The binder covers a largely acidic face of a SnoaL-like protein from Nocardia, where a helix and neighbouring loops present aspartates around a few hydrophobic side chains. All structures and binding outcomes here are computed rather than measured.

Target: MFPGAACFEIALDTTVGWATAIDGFHPGRSGGVGHLVRGEELGTGFADWLDLCATDPDFRDTLTIIVSDSAPDVLGRIRVLGAHATAHDHRVTVTYDEVILERAHPSADR

Starting nanobody: QVQLVESGGGLVQAEGSLRLSCLVSGDVFGVRSWGWYRQAPGKQREFVARIISTGTINYADSVRGRFTISKDNSKKTLYLQMGSLQPEDTAVYYCRLFSNRSYWGQGTQVTVSS

Folding the sequences together gives this model.
């Protein structure tokens, strides 16, 4: 995981929303279920993406979670492959085929 | 830069037909859905029809069976064939592409007289 994680951006290529908490995104498994608590100010891109999931149960996509500390420096990215989400208020359940963790370079210049 | 331009609106009598077109210029990568929305004066914009990247097509209940959405990828054009038009269908019709954000056209007026 990412020690010091404080911020979670939700991206579809670029940032479309954010979450205050995440859980259940485990690399190296075939299939799984993750959870996130979306921020109060949901970007219209993430809301629209959730609507596609609600409309089409066969819709699958790649969701990226950009993890940062409180500074904020990017600690890494969680790529959620084959993702499909169900939202209930601020709680979002994501089923997925695979998770890939991509750690950022150690903090230096960039 | 992406632009969406609707055309084909106009004045038509009840029970008439119109075909709307939306020409997409510029490159949009990762389009997840193509759709039509409409807005009558003083009302919120409402969903009409959509094609999802899986190929699934959705219609609002109020237009199901009367309207047909289609697209031609080679012409980068989205269509809405509207049949059995009623005065309640009067609105500005907007096309929309959704990738990781929405792109909207400027709209085309459809007016159905009784």
């Amino acid at each position: 995981m990412f020690p010091g994680a404080a911020c979670f951006e939700i991206a579809l290529d670029t940032t479309v929303g954010w979450a205050t908490a995440i859980d259940g995104f485990h690399p190296g498994r075939s299939g799984g279920v993750g959870h996130l608590v979306r921020g109060e100010e949901l970007g219209t891109g993430f809301a629209d993406w959730l609507d596609l999931c609600a409309t089409d149960p066969d819709f699958r996509d790649t969701l990226t979670i950009i993890v940062s500390d409180s500074a904020p420096d990017v600690l890494g990215r969680i790529r959620v492959l084959g993702a499909h989400a169900t939202a209930h208020d601020h709680r979002v359940t994501v089923t997925y085929d695979e998770v890939i963790l991509e750690r950022a370079h150690p903090s230096a210049d960039r | 830069q992406v632009q969406l331009v609707e055309s084909g609106g106009g004045l038509v009598q009840a029970e008439g037909s119109l075909r709307l077109s939306c020409l997409v210029s510029g490159d949009v990568f990762g389009v997840r859905s193509w759709g039509w929305y409409r807005q009558a004066p003083g009302k919120q914009r409402e969903f009409v029809a959509r094609i999802i990247s899986t190929g699934t097509i959705n219609y609002a209940d109020s237009v199901r069976g009367r309207f047909t959405i289609s697209k031609d990828n080679s012409k980068k054009t989205l269509y809405l064939q509207m049949g059995s038009l009623q005065p309640e269908d009067t609105a500005v019709y907007y096309c929309r592409l959704f990738s990781n954000r929405s792109y909207w056209g400027q709209g085309t007026q459809v007016t159905v007289s009784s």

Numbering runs sequentially along each chain, without an antibody scheme. Initially, the binder's CDR1 reaches target Leu12, Phe59 and Asp61. CDR2 lies along the target from Asp51 to Phe59, while CDR3 meets the helix around Trp49 and the loop bearing Thr14.

## Round 1: positions 30 and 100

If Gly30Leu with Asn100Ser is tested, it should come out ahead of the starting design. In CDR1, Leu30 packs against target Asp13, where glycine made no lasting contact. In CDR3, Ser100 gives up asparagine's hydrogen bond to the target's Leu12 backbone, but keeps the Leu12 packing and Thr14 hydrogen bond and adds contact with Asp13. Either mutation could be responsible, and both are carried forward.

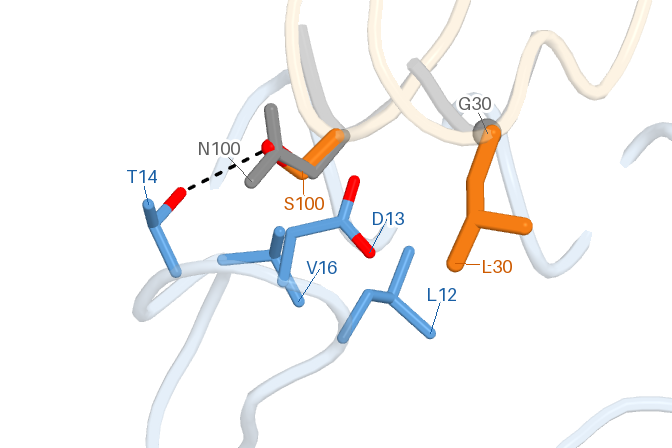
Asn100Ser and Gly30Leu near target Leu12, Asp13 and Thr14, with old side chains gray, new ones orange and target residues blue. Here and below, any dashes link polar atoms that lie close in one sampled model; the description keeps to bonds found in a majority of the models.

## Round 2: positions 53 and 100

With Ser53Gly and Ser100Tyr, the binder is predicted to grip far worse than the best design so far, and cannot be placed reliably. Ser53 in CDR2 only grazed target Phe59, while Ser100 hydrogen-bonded to target Thr14. Tyrosine may crowd that site, or glycine may loosen CDR2.

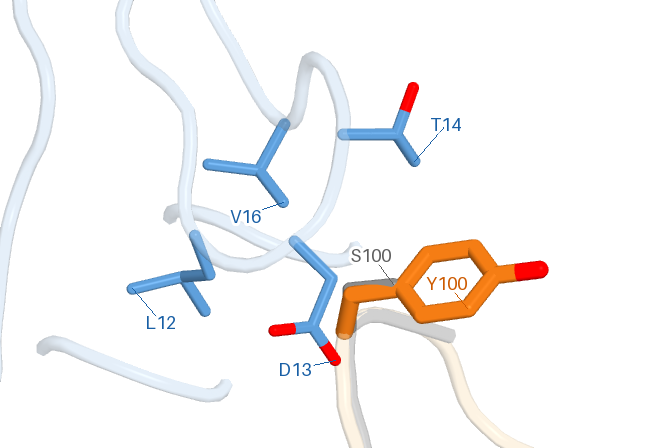
Ser100Tyr beside target Leu12, Asp13 and Thr14.

## Round 3: positions 32 and 100

For Arg32Phe with Ser100Asn, predicted binding deteriorates sharply, leaving no dependable pose. Arg32 in CDR1 packed on target Leu12 and formed salt bridges with Asp13 and Asp61, which phenylalanine cannot do. The starting binder accommodated Asn100, so I suspect the lost charge, though this pair does not isolate it.

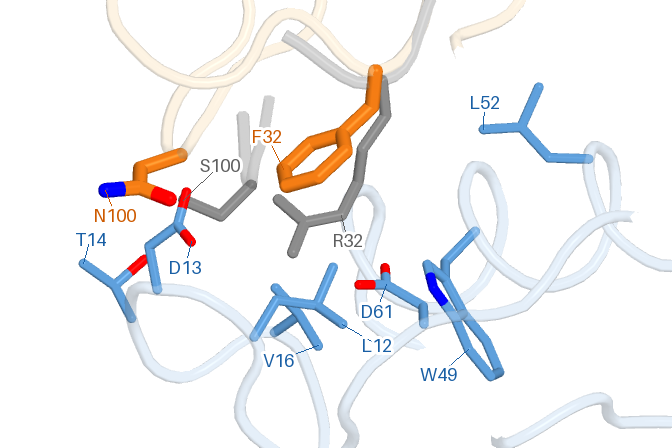
Arg32Phe and Ser100Asn overlaid on the earlier pose, near target Leu12, Asp13, Thr14 and Asp61.

## Round 4: positions 30 and 33

Versus the best design so far, Leu30Asp with Ser33Arg is expected to bind much worse, and its position is uncertain. Leu30 rested on target Asp13, which could repel an aspartate. Ser33, also in CDR1, sat against target Leu52, where a long, charged arginine may not fit.

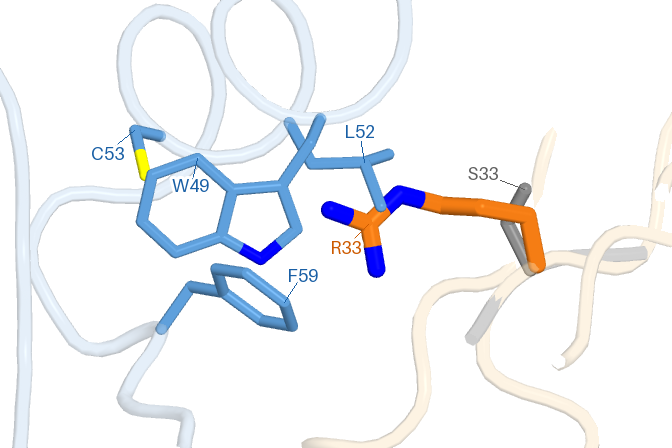
Ser33Arg overlaid on the earlier pose, near target Trp49, Leu52 and Phe59.

## Round 5: positions 32 and 52

Arg32Lys with Ile52Leu should fall far behind, and no convincing complex emerges. Lysine keeps the charge but lacks the broad guanidinium that linked Arg32 to target Asp13 and Asp61. Leucine shifts the branch point of CDR2's Ile52, which packed on target Leu52 and Phe59. Shape may therefore matter at either site.

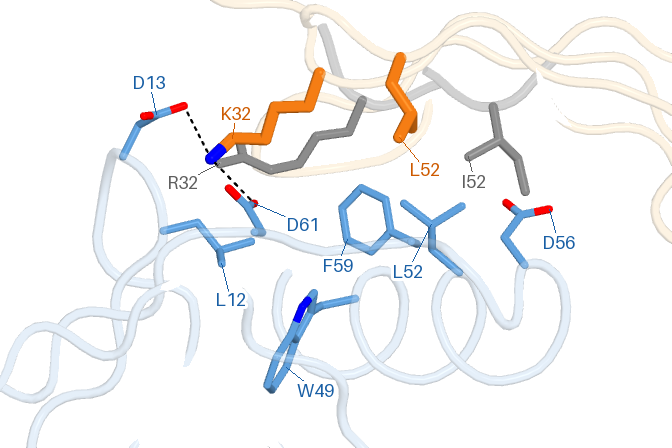
Arg32Lys and Ile52Leu with target Asp13, Leu52, Phe59 and Asp61.

## Round 6: positions 52 and 100

Carrying Ile52Met and Ser100His, the binder has a far poorer predicted grip and no trustworthy placement. Flexible methionine may pack less snugly than isoleucine against target Leu52 and Phe59, and histidine's ring may be too large for serine's place beside target Thr14.

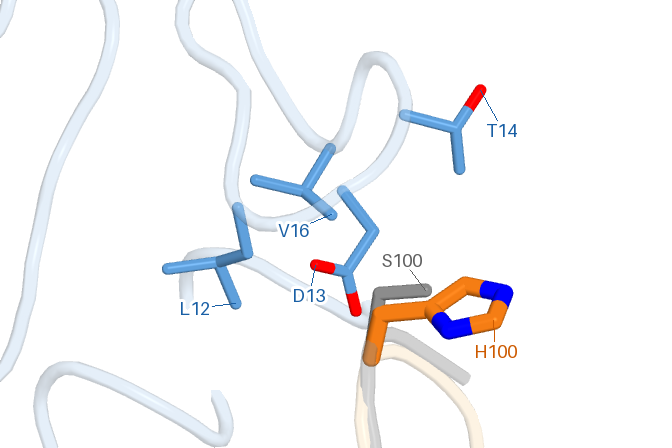
Ser100His next to target Leu12, Asp13 and Thr14.

## Round 7: positions 29 and 98

With Phe29Ile and Phe98Val, modelled binding drops steeply. Phe98 in CDR3 lay across target Gly45, Asp48, Trp49 and Leu52, whereas valine only brushes Asp48 and Leu52. In CDR1, position 29 largely withdraws from target Asp13, and binder Arg50 also stops packing on target Leu52. The smaller side chains probably leave the surface underfilled.

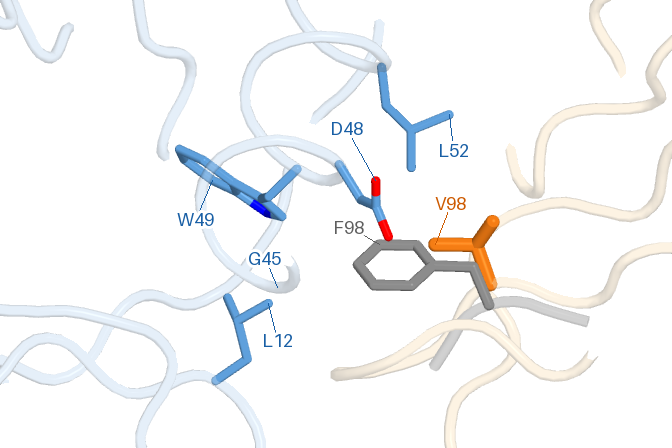
Phe98Val facing target Gly45, Asp48, Trp49 and Leu52.

## Round 8: positions 33 and 100

Against the best design so far, Ser33Ala with Ser100Tyr is predicted to bind far worse, with no settled pose. Alanine merely removes a hydroxyl near target Leu52. Tyrosine again replaces the serine bonded to target Thr14, making its bulk a recurring suspect, though it is never tried alone.

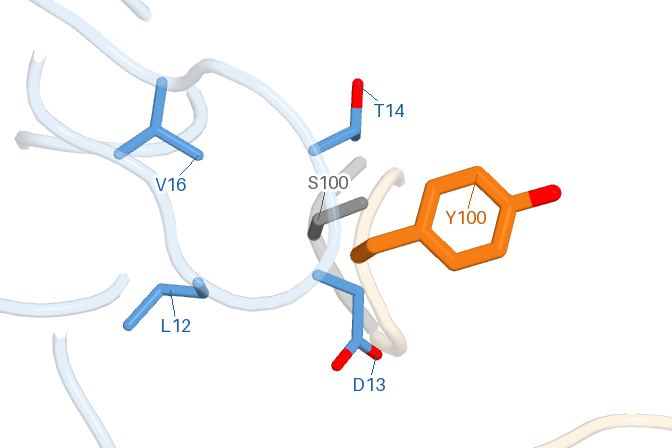
Ser100Tyr by target Leu12, Asp13, Thr14 and Val16.

## Round 9: positions 50 and 54

If tested, Arg50Asn with Thr54Ile should trail by a wide margin. These CDR2 mutations remove Arg50's salt bridge to target Asp51 and hydrogen bond to Thr55, along with Thr54's hold on target Asp56 and Phe59. Asn50 scarcely reaches the target, and Ile54 makes no stable contact. New contacts, including binder Arg96 pairing with target Asp51, apparently cannot compensate.

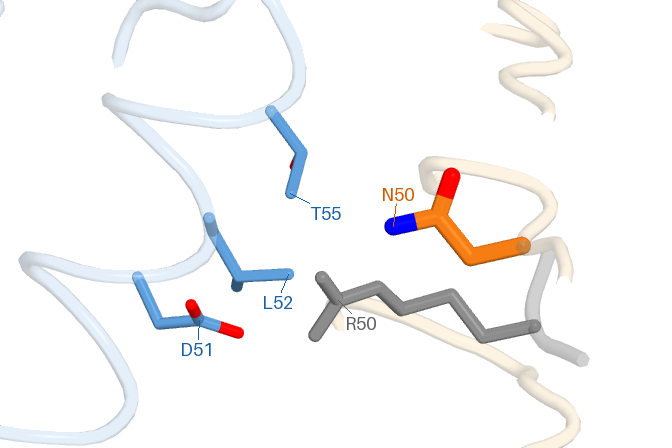
Arg50Asn opposite target Asp51, Leu52 and Thr55.

## Round 10: positions 99 and 100

Given Ser99Tyr and Ser100Gly, the binder is expected to hold much less well, and its docking is unresolved. Ser99 only skimmed target Leu12 and Asp13, while glycine at 100 removes the hydroxyl available to target Thr14. A bulky residue beside a flexible one might also reshape CDR3.

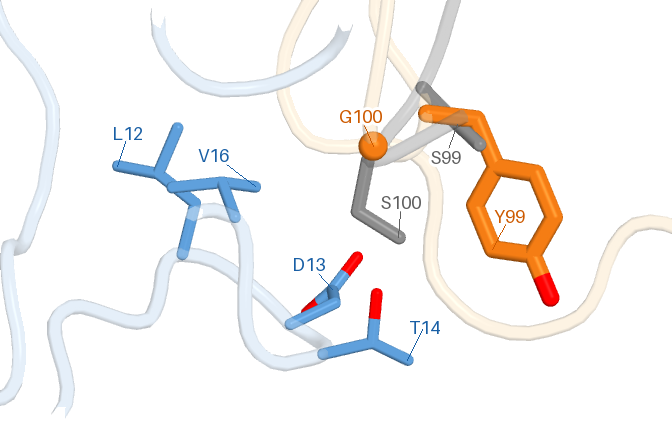
Ser100Gly and Ser99Tyr near target Leu12, Asp13 and Thr14.

## Round 11: positions 32 and 56

For Arg32Ile with Thr56Arg, computed binding declines heavily, without a credible pose. Isoleucine cannot replace Arg32's salt bridges to target Asp13 and Asp61. Binder Thr56, in CDR2, hydrogen-bonded to target Asp56; arginine offers a complementary charge there but may be too long.

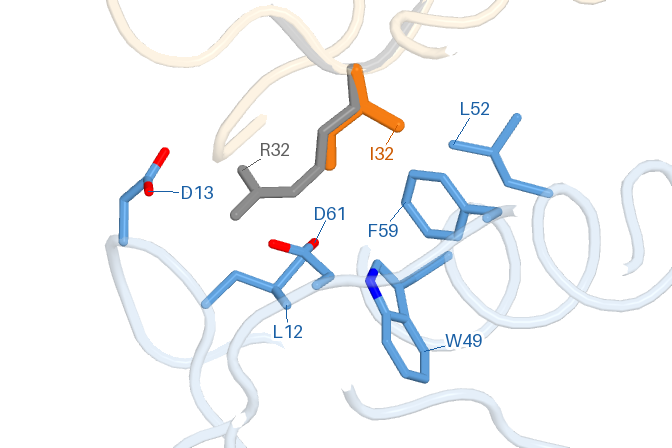
Arg32Ile overlaid on the earlier pose, among target Leu12, Asp13, Phe59 and Asp61.

## Round 12: positions 32 and 98

Relative to the best design so far, Arg32Ser with Phe98Tyr should bind far worse, and the complex is poorly defined. Serine lacks arginine's charge and reach toward target Asp13 and Asp61. Tyrosine adds a hydroxyl where Phe98 packed on target Trp49 and Leu52, which could be costly to bury.

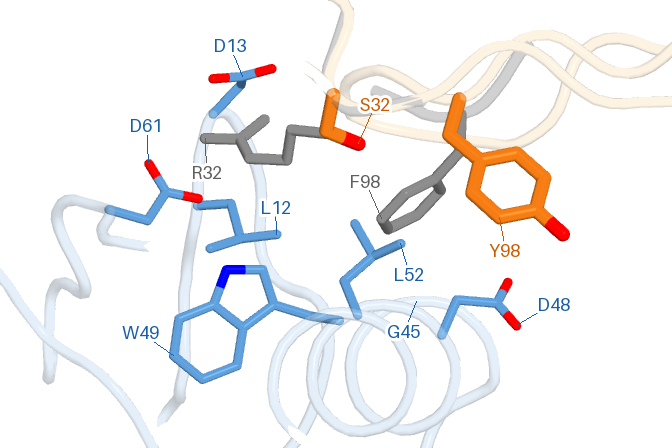
Phe98Tyr and Arg32Ser overlaid on the earlier pose, near target Asp13, Trp49, Leu52 and Asp61.

## Round 13: positions 96 and 99

Arg96Lys with Ser99Ile is expected to come out far behind. In CDR3, lysine preserves Arg96's salt bridge to target Asp48, and Ile99 loses only serine's faint contact with target Leu12 and Asp13. Binder Ile52 even gains packing on target Thr55. The contacts do not explain so large a drop.

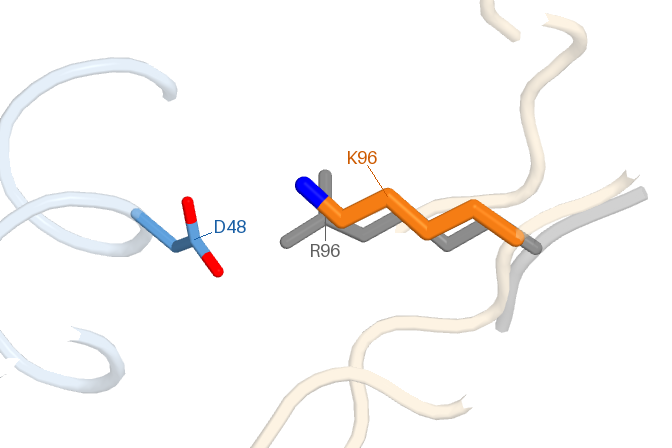
Arg96Lys with target Asp48.

## Round 14: positions 96 and 98

With Arg96Lys and Phe98Trp, the predicted grip is much weaker. Lys96 still pairs with target Asp48, and tryptophan keeps phenylalanine's helix contacts while adding packing on target Leu12 and a hydrogen bond to Asp48. Again the contacts offer no explanation, although the lysine shared with round 13 hints that arginine's geometry matters.

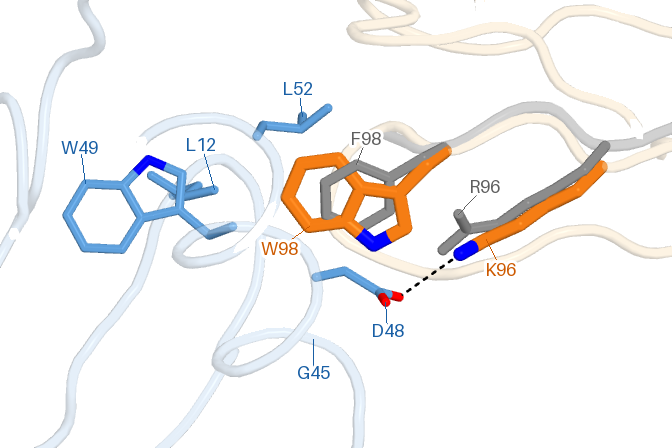
Phe98Trp and Arg96Lys against target Asp48, Trp49 and Leu52.

## Round 15: positions 30 and 56

For Leu30Asn with Thr56Asn, predicted binding improves on the best design so far. Asn30 keeps leucine's packing on target Asp13 and adds a hydrogen bond. Asn56 retains threonine's packing and hydrogen bond with target Asp56, and binder Thr54 now touches target Asp58. Neutral amide donors plausibly suit these carboxylates, though the individual contributions are unknown. Both mutations are kept.

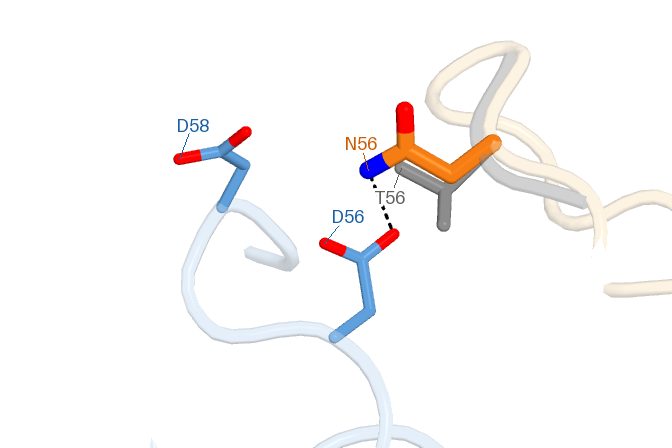
Thr56Asn beside target Asp56 and Asp58.

## Round 16: positions 32 and 52

Versus this updated design, Arg32His with Ile52Tyr is modelled to bind far worse, with no reliable orientation. Histidine, shorter and mostly neutral, is unlikely to bridge target Asp13 and Asp61 as arginine did. Tyrosine may overfill Ile52's place against target Leu52 and Asp56.

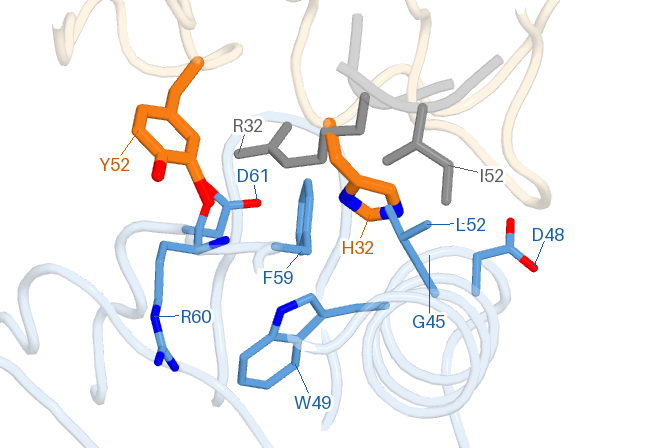
Arg32His and Ile52Tyr near target Trp49, Leu52, Phe59 and Asp61.

## Round 17: positions 29 and 52

If Phe29Ser with Ile52Leu is tested, it should lag far behind; its placement remains doubtful. Phe29 now only grazes target Asp13, but its ring may support CDR1. Leucine, as in round 5, may fit against target Leu52 less well than isoleucine.

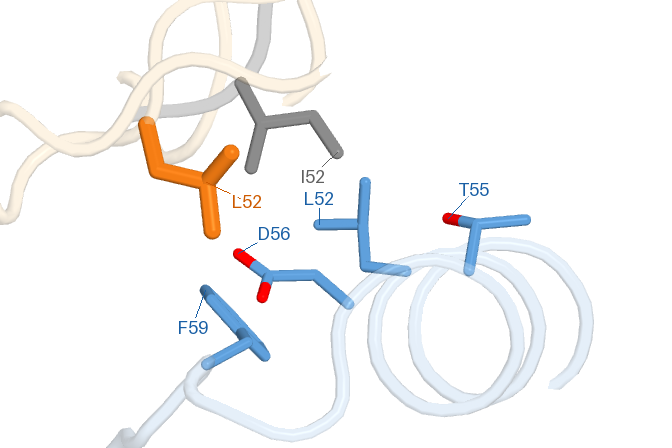
Ile52Leu alongside target Leu52, Thr55, Asp56 and Phe59.

## Round 18: positions 29 and 32

With Phe29Tyr and Arg32Pro, the binder is predicted to grip far worse and finds no clear pose. Tyrosine adds a hydroxyl at a marginal contact with target Asp13. Proline removes the charge that engaged target Asp13 and Asp61, and may distort CDR1.

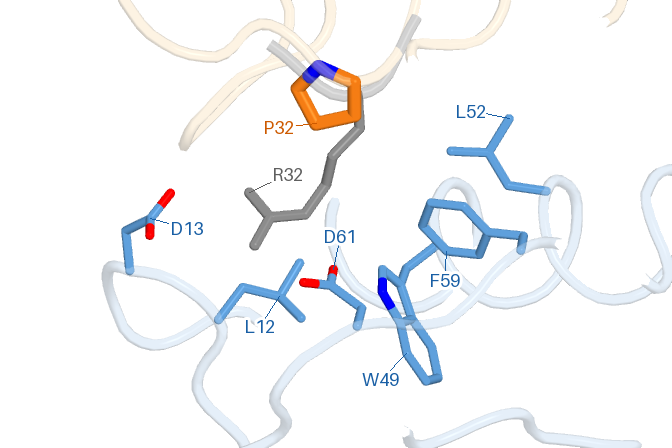
Arg32Pro overlaid on the earlier pose, near target Leu12, Asp13, Phe59 and Asp61.

## What this target wants

The best design overall comes from round 15 and differs from the start by Gly30Asn, Thr56Asn and Asn100Ser. It is predicted to bind better than the starting nanobody, with moderate confidence in the modelled interface.

Final nanobody: QVQLVESGGGLVQAEGSLRLSCLVSGDVFNVRSWGWYRQAPGKQREFVARIISTGNINYADSVRGRFTISKDNSKKTLYLQMGSLQPEDTAVYYCRLFSSRSYWGQGTQVTVSS

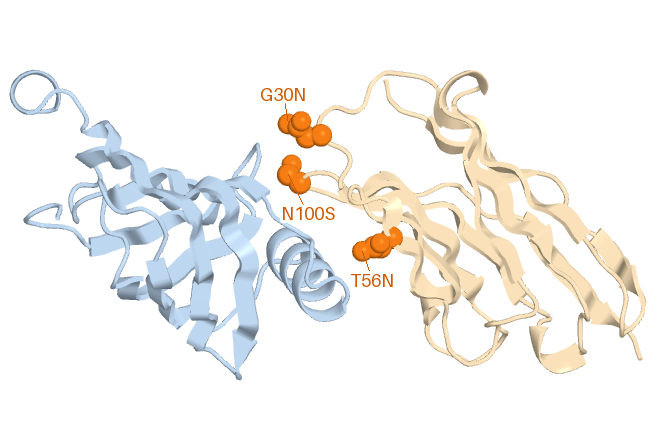
The final complex, with the target pale blue, the binder pale orange and side chains that differ from the start as orange spheres.

The predictions favor arginines facing the target's aspartates: binder Arg32 with Asp13 and Asp61, Arg50 with Asp51, and Arg96 with Asp48. They also favor binder Phe98 against the target helix at Trp49 and Leu52, with binder Ile52 packing nearby. Around this core, small neutral hydrogen bonders are preferred: binder Asn30 for target Asp13, Thr54 and Asn56 for target Asp56, and Ser100 for target Thr14.

The predictions discourage replacing those arginines, even with lysine, resizing binder Phe98, reshaping Ile52, substituting Phe29 or Ser33, and putting bulky residues at 99 or 100. Every mutation was tried in a pair, so these preferences are inferences, best supported at binder positions 32 and 52, where many different replacements accompany large predicted losses.